Engineer: The target is the acetyltransferase PA3944 from Pseudomonas aeruginosa: MNANLPPSAISELHGPRLLLRAWRDSDREAFAEMCADPQVMEFFPSVLDRAQSDALVDRVQAHFAERGYGPWALELPGEAAFIGFTGLFDVTMDVHFAPTVEIGWRLAPAYWGRGLAREAAETALDFAFERLRLPEVVAFTTPPNRRSWGLMERLGMRRDPAEDFDHPLLAADHPMRRHILYRVDAARWAER

The starting design is a 77-residue minibinder: SDDTDPNDPNSPAGKARQKAEDSAAKATKSIQKKFGKKYKQMKKDGKDSKDNVKKLLKQLKDQLLFLYMQWKGSIFF

Modelled complex:
Amino acid sequence: MNANLPPSAISELHGPRLLLRAWRDSDREAFAEMCADPQVMEFFPSVLDRAQSDALVDRVQAHFAERGYGPWALELPGEAAFIGFTGLFDVTMDVHFAPTVEIGWRLAPAYWGRGLAREAAETALDFAFERLRLPEVVAFTTPPNRRSWGLMERLGMRRDPAEDFDHPLLAADHPMRRHILYRVDAARWAER
Amino acid sequence: SDDTDPNDPNSPAGKARQKAEDSAAKATKSIQKKFGKKYKQMKKDGKDSKDNVKKLLKQLKDQLLFLYMQWKGSIFF
Repeated sequence: MNANLPPSAISELHGPRLLLRAWRDSDREAFAEMCADPQVMEFFPSVLDRAQSDALVDRVQAHFAERGYGPWALELPGEAAFIGFTGLFDVTMDVHFAPTVEIGWRLAPAYWGRGLAREAAETALDFAFERLRLPEVVAFTTPPNRRSWGLMERLGMRRDPAEDFDHPLLAADHPMRRHILYRVDAARWAER
Repeated sequence: SDDTDPNDPNSPAGKARQKAEDSAAKATKSIQKKFGKKYKQMKKDGKDSKDNVKKLLKQLKDQLLFLYMQWKGSIFF
């Protein structure tokens, strides 16, 4: 029997244009193309081959199976079956702000500049605060990734530079080791 | 009997966890094989200096670490 989650175990979420849904095996090819694209992967240590992007999909599916949420596959009904992912993931690594839940996103370049990542993130944060009743959600990235932390700011997330951190899984001299941290809590999300 | 228990091999979470572990192992082997081919080509070209081999090993270690980050750390980076 296929090891995919039953559909009833994963919430489908709806934005004005987007469907945030469970991953399908048919998404793997488009996702692999994204992860092999140096433009998409500019702020990651490397691009991924197909075995690596498949392993990431399987990791995401395991998170959904354990937690009931995760990074959702993004669909634009009537336009594109898969454009990337946005969603929630547990932070359990050795950082000063763990344990917590992070939000993140990655879209194919054809869909940048249309407000789609913001729409997806707002949809996921609504789920995080209204349905999961999380007290806080975090996001983090490297300082040069202006597209990503710019979105964190547009979502109303806040940074305290005193909370900048080094990624615990990167070597001390790795050029991407330093990260910046953004937070939003339930009260602030409700006031927006 | 807990559908969300990743330590129960018969649960949906246990099956998904096992699939993810198998995929990570496959990705590890793929990375190692790719770098093995690079090393063989480096030797064939006569470019296997101590410094060049050290750089190749660093690249391998960095890529395996990135795979581990996706498994044990944040996937968003």

How does it sit?

Analyst: All structures and binding outcomes here are computed, not measured. The binder's first helix lies along the target helix spanning A51 to E66. Its second helix meets target loops around F44 and L169, and its tail sets I75 and F76 against target strands around P71 and F89.

Engineer: Does the binder mutant with K26→A and Q63→N still hold on as well?

Analyst: Yes, just as well in the prediction, so the start remains the incumbent. Binder K26 only grazes target A51, so trimming it probably costs little. N63 hydrogen-bonds to target S46, with no net benefit for the pair.

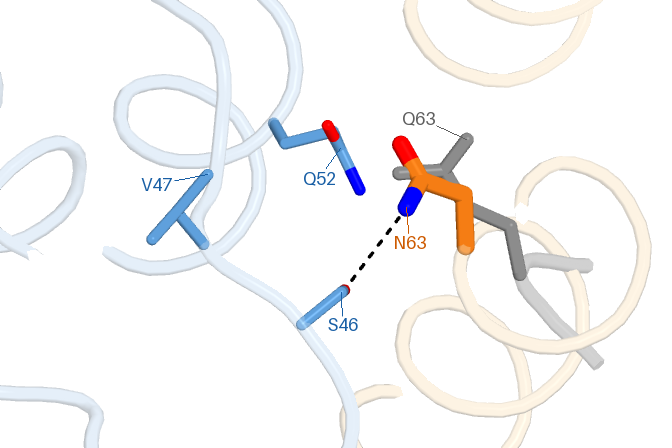
Q63→N near target S46, V47 and Q52, with the old side chain gray, the new one orange and target residues blue. These views use one predicted model apiece and draw its polar contacts as dashes; some don't hold up in repeat predictions, and the text doesn't count them.

Engineer: Would K34→R with Q70→I bind any differently?

Analyst: Yes, slightly more strongly, as modelled, and both carry forward. R34 gives the first helix a salt bridge to target D49. On the second helix, nonpolar I70 packs against target A55 as well as L56. Either could explain the gain.

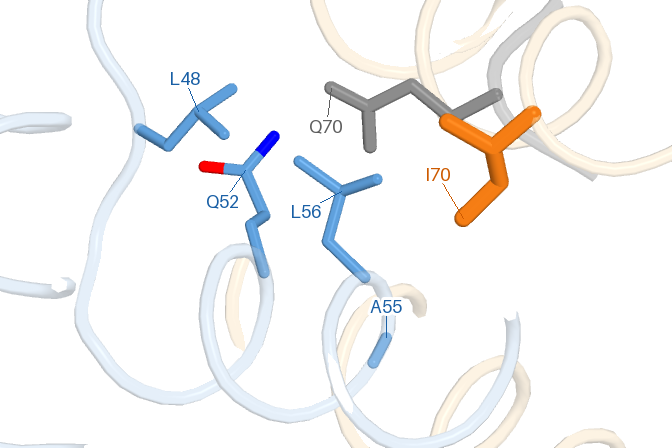
Q70→I beside target L48, Q52, A55 and L56.

Engineer: Will P6→N, A13→Y and A20→Y engage the target more strongly?

Analyst: No, less strongly, by prediction. The first-helix tyrosines add packing against target A62 and R59, but target E66 loses its contacts with binder positions 4, 6 and 17. Those losses, including a salt bridge, may outweigh the added surface.

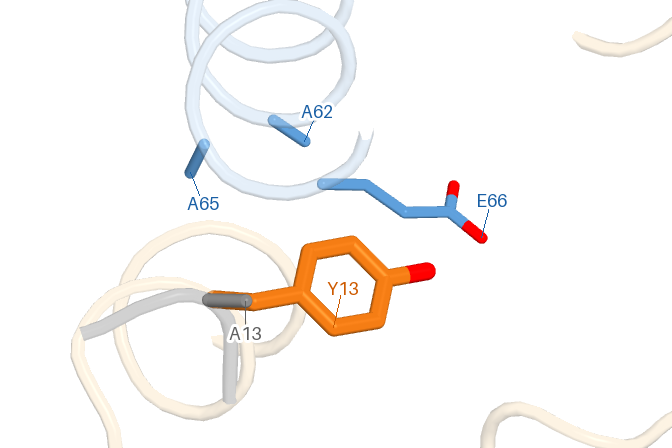
A13→Y beside target A62, A65 and E66.

Engineer: If we swap in R17→Y, I70→F and W71→F, does the hold change?

Analyst: Not really; the computed hold is the same. Binder Y17 replaces a salt bridge to target E66 with hydrogen bonds and packing. F70 still meets target L56, and F71 target R59, suggesting an even exchange.

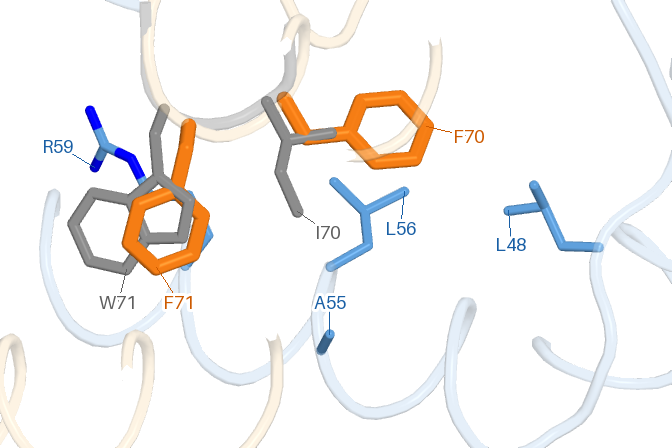
I70→F and W71→F with target L48, A55, L56 and R59.

Engineer: Is F76→K an improvement or a regression?

Analyst: Neither; predicted binding is on par, and the incumbent stays. The pose shifts, however. Binder F76 nestles among target P71, F85 and F89, whereas K76 forms a salt bridge with target E42 and lies near the like-charged R147. The tie therefore doesn't show that lysine suits the original pocket.

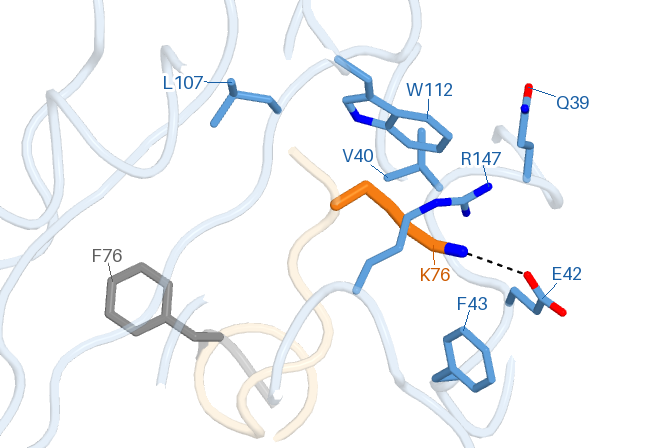
F76→K, with the old binder laid onto the new pose, near target E42, F43, W112 and R147.

Engineer: With Q63→N alone, does the binder still hold on as well?

Analyst: Yes, and slightly better in the prediction, making this the incumbent. Binder Q63 hydrogen-bonds to target S46, V47 and Q52, while N63 concentrates on Q52. The shorter amide may fit better here, though the contacts don't clearly explain the gain.

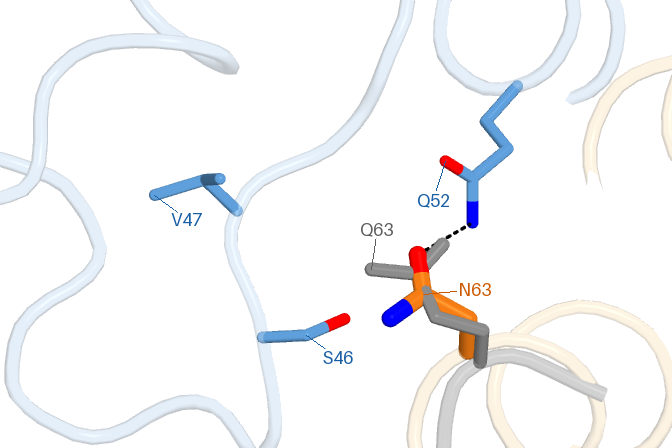
Q63→N beside target S46, V47 and Q52.

Engineer: Would P6→D, N63→D and F77→M bind any differently?

Analyst: Yes, more weakly, as modelled. Binder D6 largely loses contact with target E66, perhaps through repulsion, and D63 gives up the hydrogen bonds to target Q52. At the tail's tip, M77 retains packing against target F44 and P45. No single mutation can be blamed.

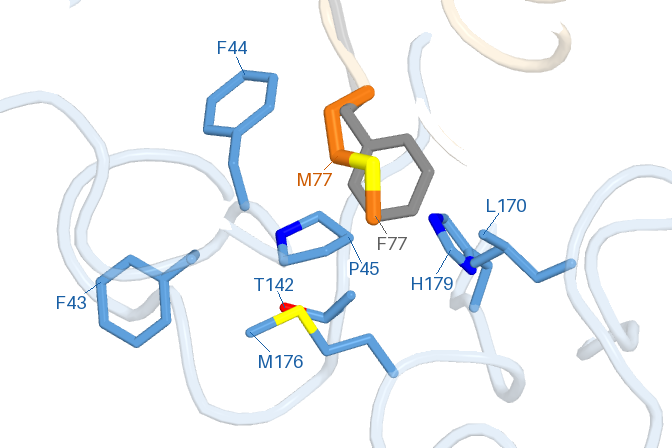
F77→M among target F44, P45, M176 and H179.

Engineer: Will R17→N let it engage more strongly?

Analyst: No, less strongly, by prediction. In the incumbent, R17 only brushes target A62 and E66, and N17 brushes just A62. Losing a positive charge near E66 may matter, but such faint contacts settle little.

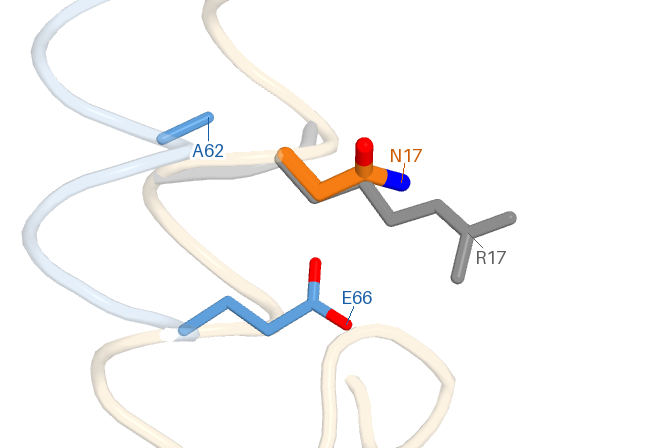
R17→N near target A62 and E66.

Engineer: If we swap in A24→Y and F77→M, does the hold change?

Analyst: Yes, it is predicted to loosen. Binder Y24, like the alanine, scarcely reaches target A55. M77 trades target H167 and L170 for M176 and H179, and first-helix hydrogen bonds to target D49 and Q52 disappear, which may contribute.

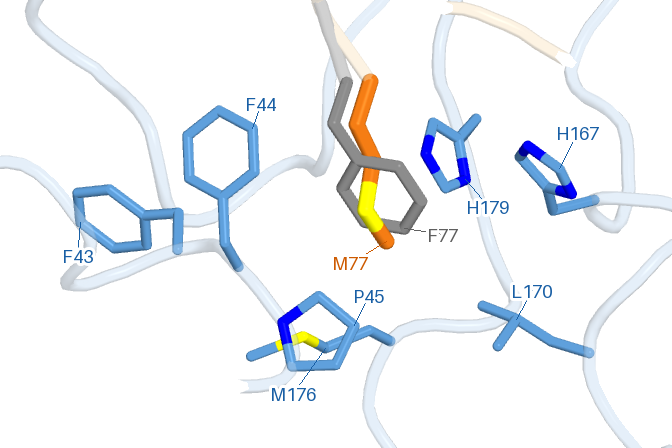
F77→M with target F44, H167, L170, M176 and H179.

Engineer: Are D3→L, D62→Y and W71→D together an improvement or a regression?

Analyst: Neither; computed binding is on par. Binder L3 loses target P7, while Y62 leaves target P45 to pack against L170 and H174. D71 replaces aromatic packing against target R59 with a salt bridge. Gains and losses seem to cancel.

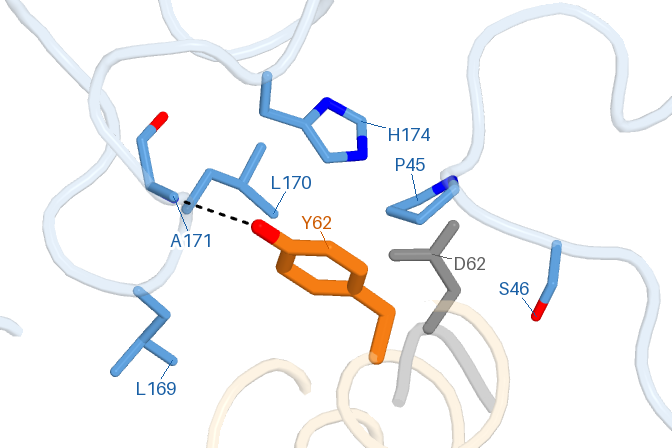
D62→Y near target P45, L170, A171 and H174.

Engineer: Does the mutant with T4→H and A27→I still hold on as well?

Analyst: No, its predicted hold is far weaker. Binder H4 moves from target E66 to P7 and A65. I27 still meets target A51 and Q52, but its helix neighbours S23, S30 and I31 lose contacts, as though the branched side chain props the helices apart.

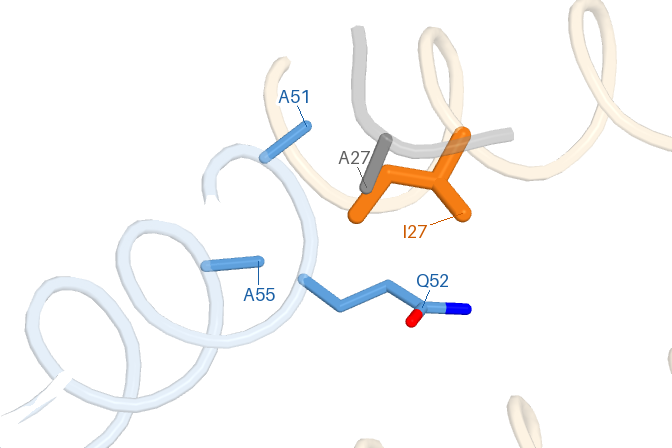
A27→I against target A51, Q52 and A55.

Engineer: Would A27→L alone bind any differently from the incumbent?

Analyst: Yes, far more weakly, as modelled. Leucine touches the same target residues as alanine, yet binder S23 again loses packing against target D58, and S30 its hydrogen bond to target D49. This isolates position 27 and suggests there is little room there.

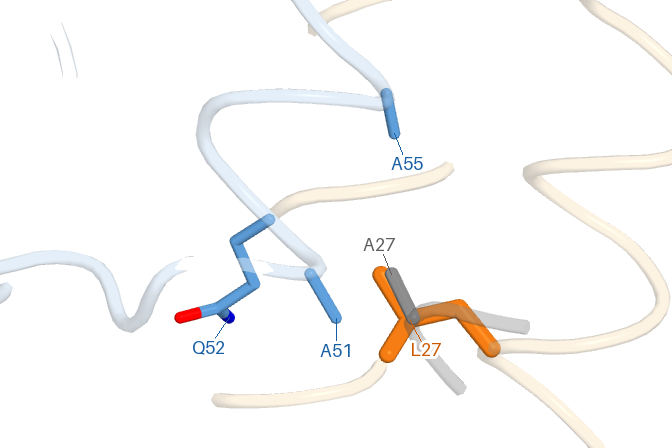
A27→L against target A51, Q52 and A55.

Engineer: Will S23→L, R34→S and I75→W engage more strongly?

Analyst: No, far less strongly by prediction, and no reliable binding arrangement emerges. The mutations remove the hydroxyl that bonds to target D58 and the charge that pairs with target D49, and enlarge a tail residue packed against target L56 and F89. Their separate effects are unclear.

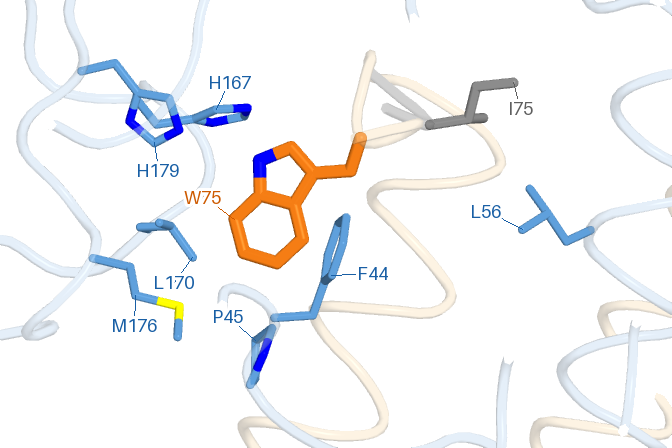
I75→W with target F44, P45, L56 and H167.

Engineer: If we swap in R17→F, D62→Q and F76→T, does the hold change?

Analyst: Yes, the computed hold weakens. Binder F17 gains packing along the target helix, but Q62 loses the hydrogen bond to target H174. T76 bonds to target E102 while giving up P71, F85 and F89, plausibly because it is too small to fill that pocket.

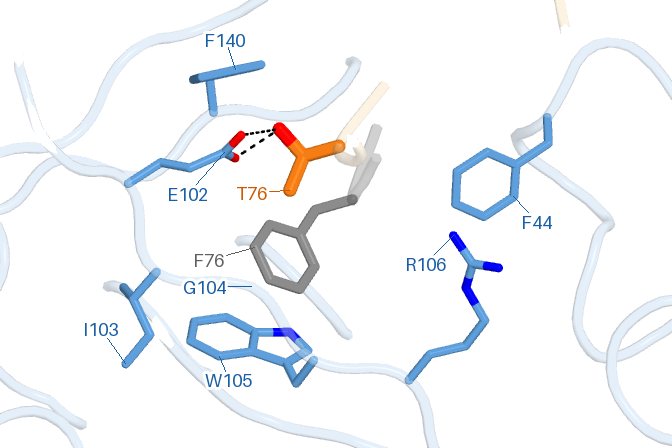
F76→T near target E102, G104, W105 and F140.

Engineer: Is the mutant with P6→D, M69→L and F77→L an improvement or a regression?

Analyst: Neither; it is predicted to bind on par. Binder D6 only grazes target E66, but L69 keeps target L169 and L77 keeps target F44. Leucine seems an adequate nonpolar substitute at both positions.

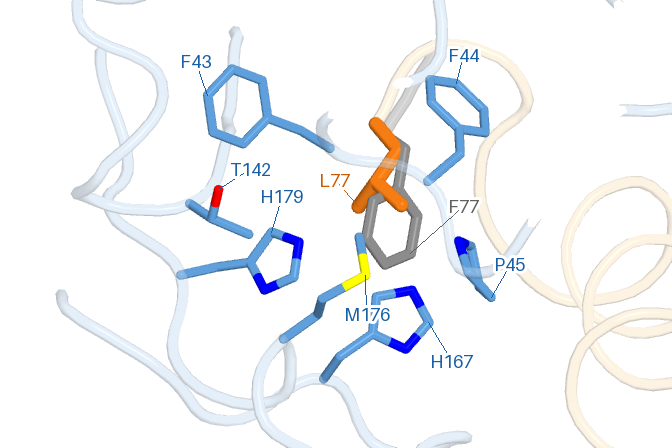
F77→L among target F44, M176 and H179.

Engineer: With I31→V, S74→V and F77→M, does it still hold on as well?

Analyst: Yes, and even better in the prediction, so all three carry forward. Binder V31 keeps target Q52. V74 exchanges a hydrogen bond to target E102 for packing against H167, and M77 touches target F44 while its backbone bonds to T141. Binder F66 also gains target M41 and F44. The tail may settle better, but M77 appears in weaker mutants too, so credit belongs to the combination.

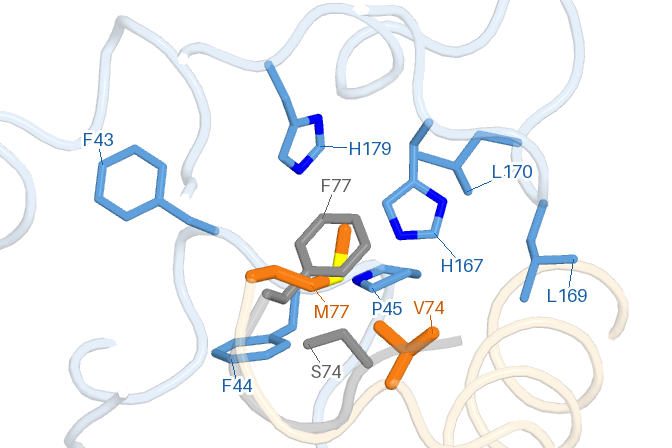
F77→M and S74→V near target F44, P45, H167 and H179.

Engineer: Would T4→H with I75→W bind any differently from this incumbent?

Analyst: Yes, more weakly, as modelled. Binder H4 adds hydrogen bonds to the target backbone. W75 adds target P71, but its backbone bond switches from target R106 to E102, and binder F66 loses target M41, F44 and P45. The bulky ring may displace nearby packing, though H4 could contribute.

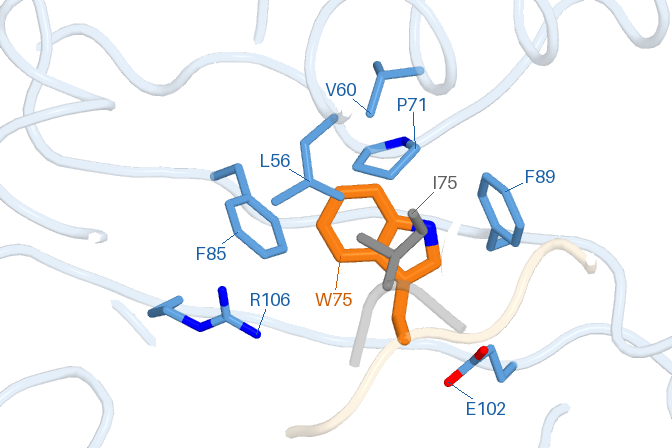
I75→W among target L56, V60, P71, F85 and F89.

Engineer: Which design is best overall?

Analyst: The one carrying I31→V, K34→R, Q63→N, Q70→I, S74→V and F77→M, predicted to bind far better than the start, with a confidently modelled interface: SDDTDPNDPNSPAGKARQKAEDSAAKATKSVQKRFGKKYKQMKKDGKDSKDNVKKLLKQLKDNLLFLYMIWKGVIFM

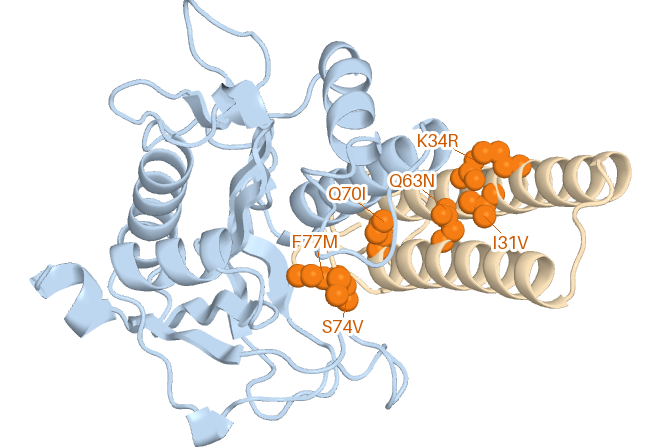
The final complex, with the target pale blue, the binder pale orange and side chains that differ from the start as orange spheres.

Engineer: What does this target want from a binder?

Analyst: The predictions favor a close-fitting first helix, with small A27 against target A51 and Q52. Polar residues flank it: S23 bonds to target D58, S30 and R34 to target D49, and R17 pairs with target E66.

On the second helix, they favor a neutral amide at 63 facing target Q52, and nonpolar side chains at 66, 69 and 70 for target F44, L169 and L56 respectively. In the tail, I75 and F76 fill the hydrophobic pocket around target F85, while V74 and M77 are supported as a set with V31.

Above all, they argue against bulk at binder position 27. Asparagine at 17 is also disfavored. Tryptophan at 75, threonine at 76 and aspartate at 63 deserve caution, although each appears only alongside other mutations.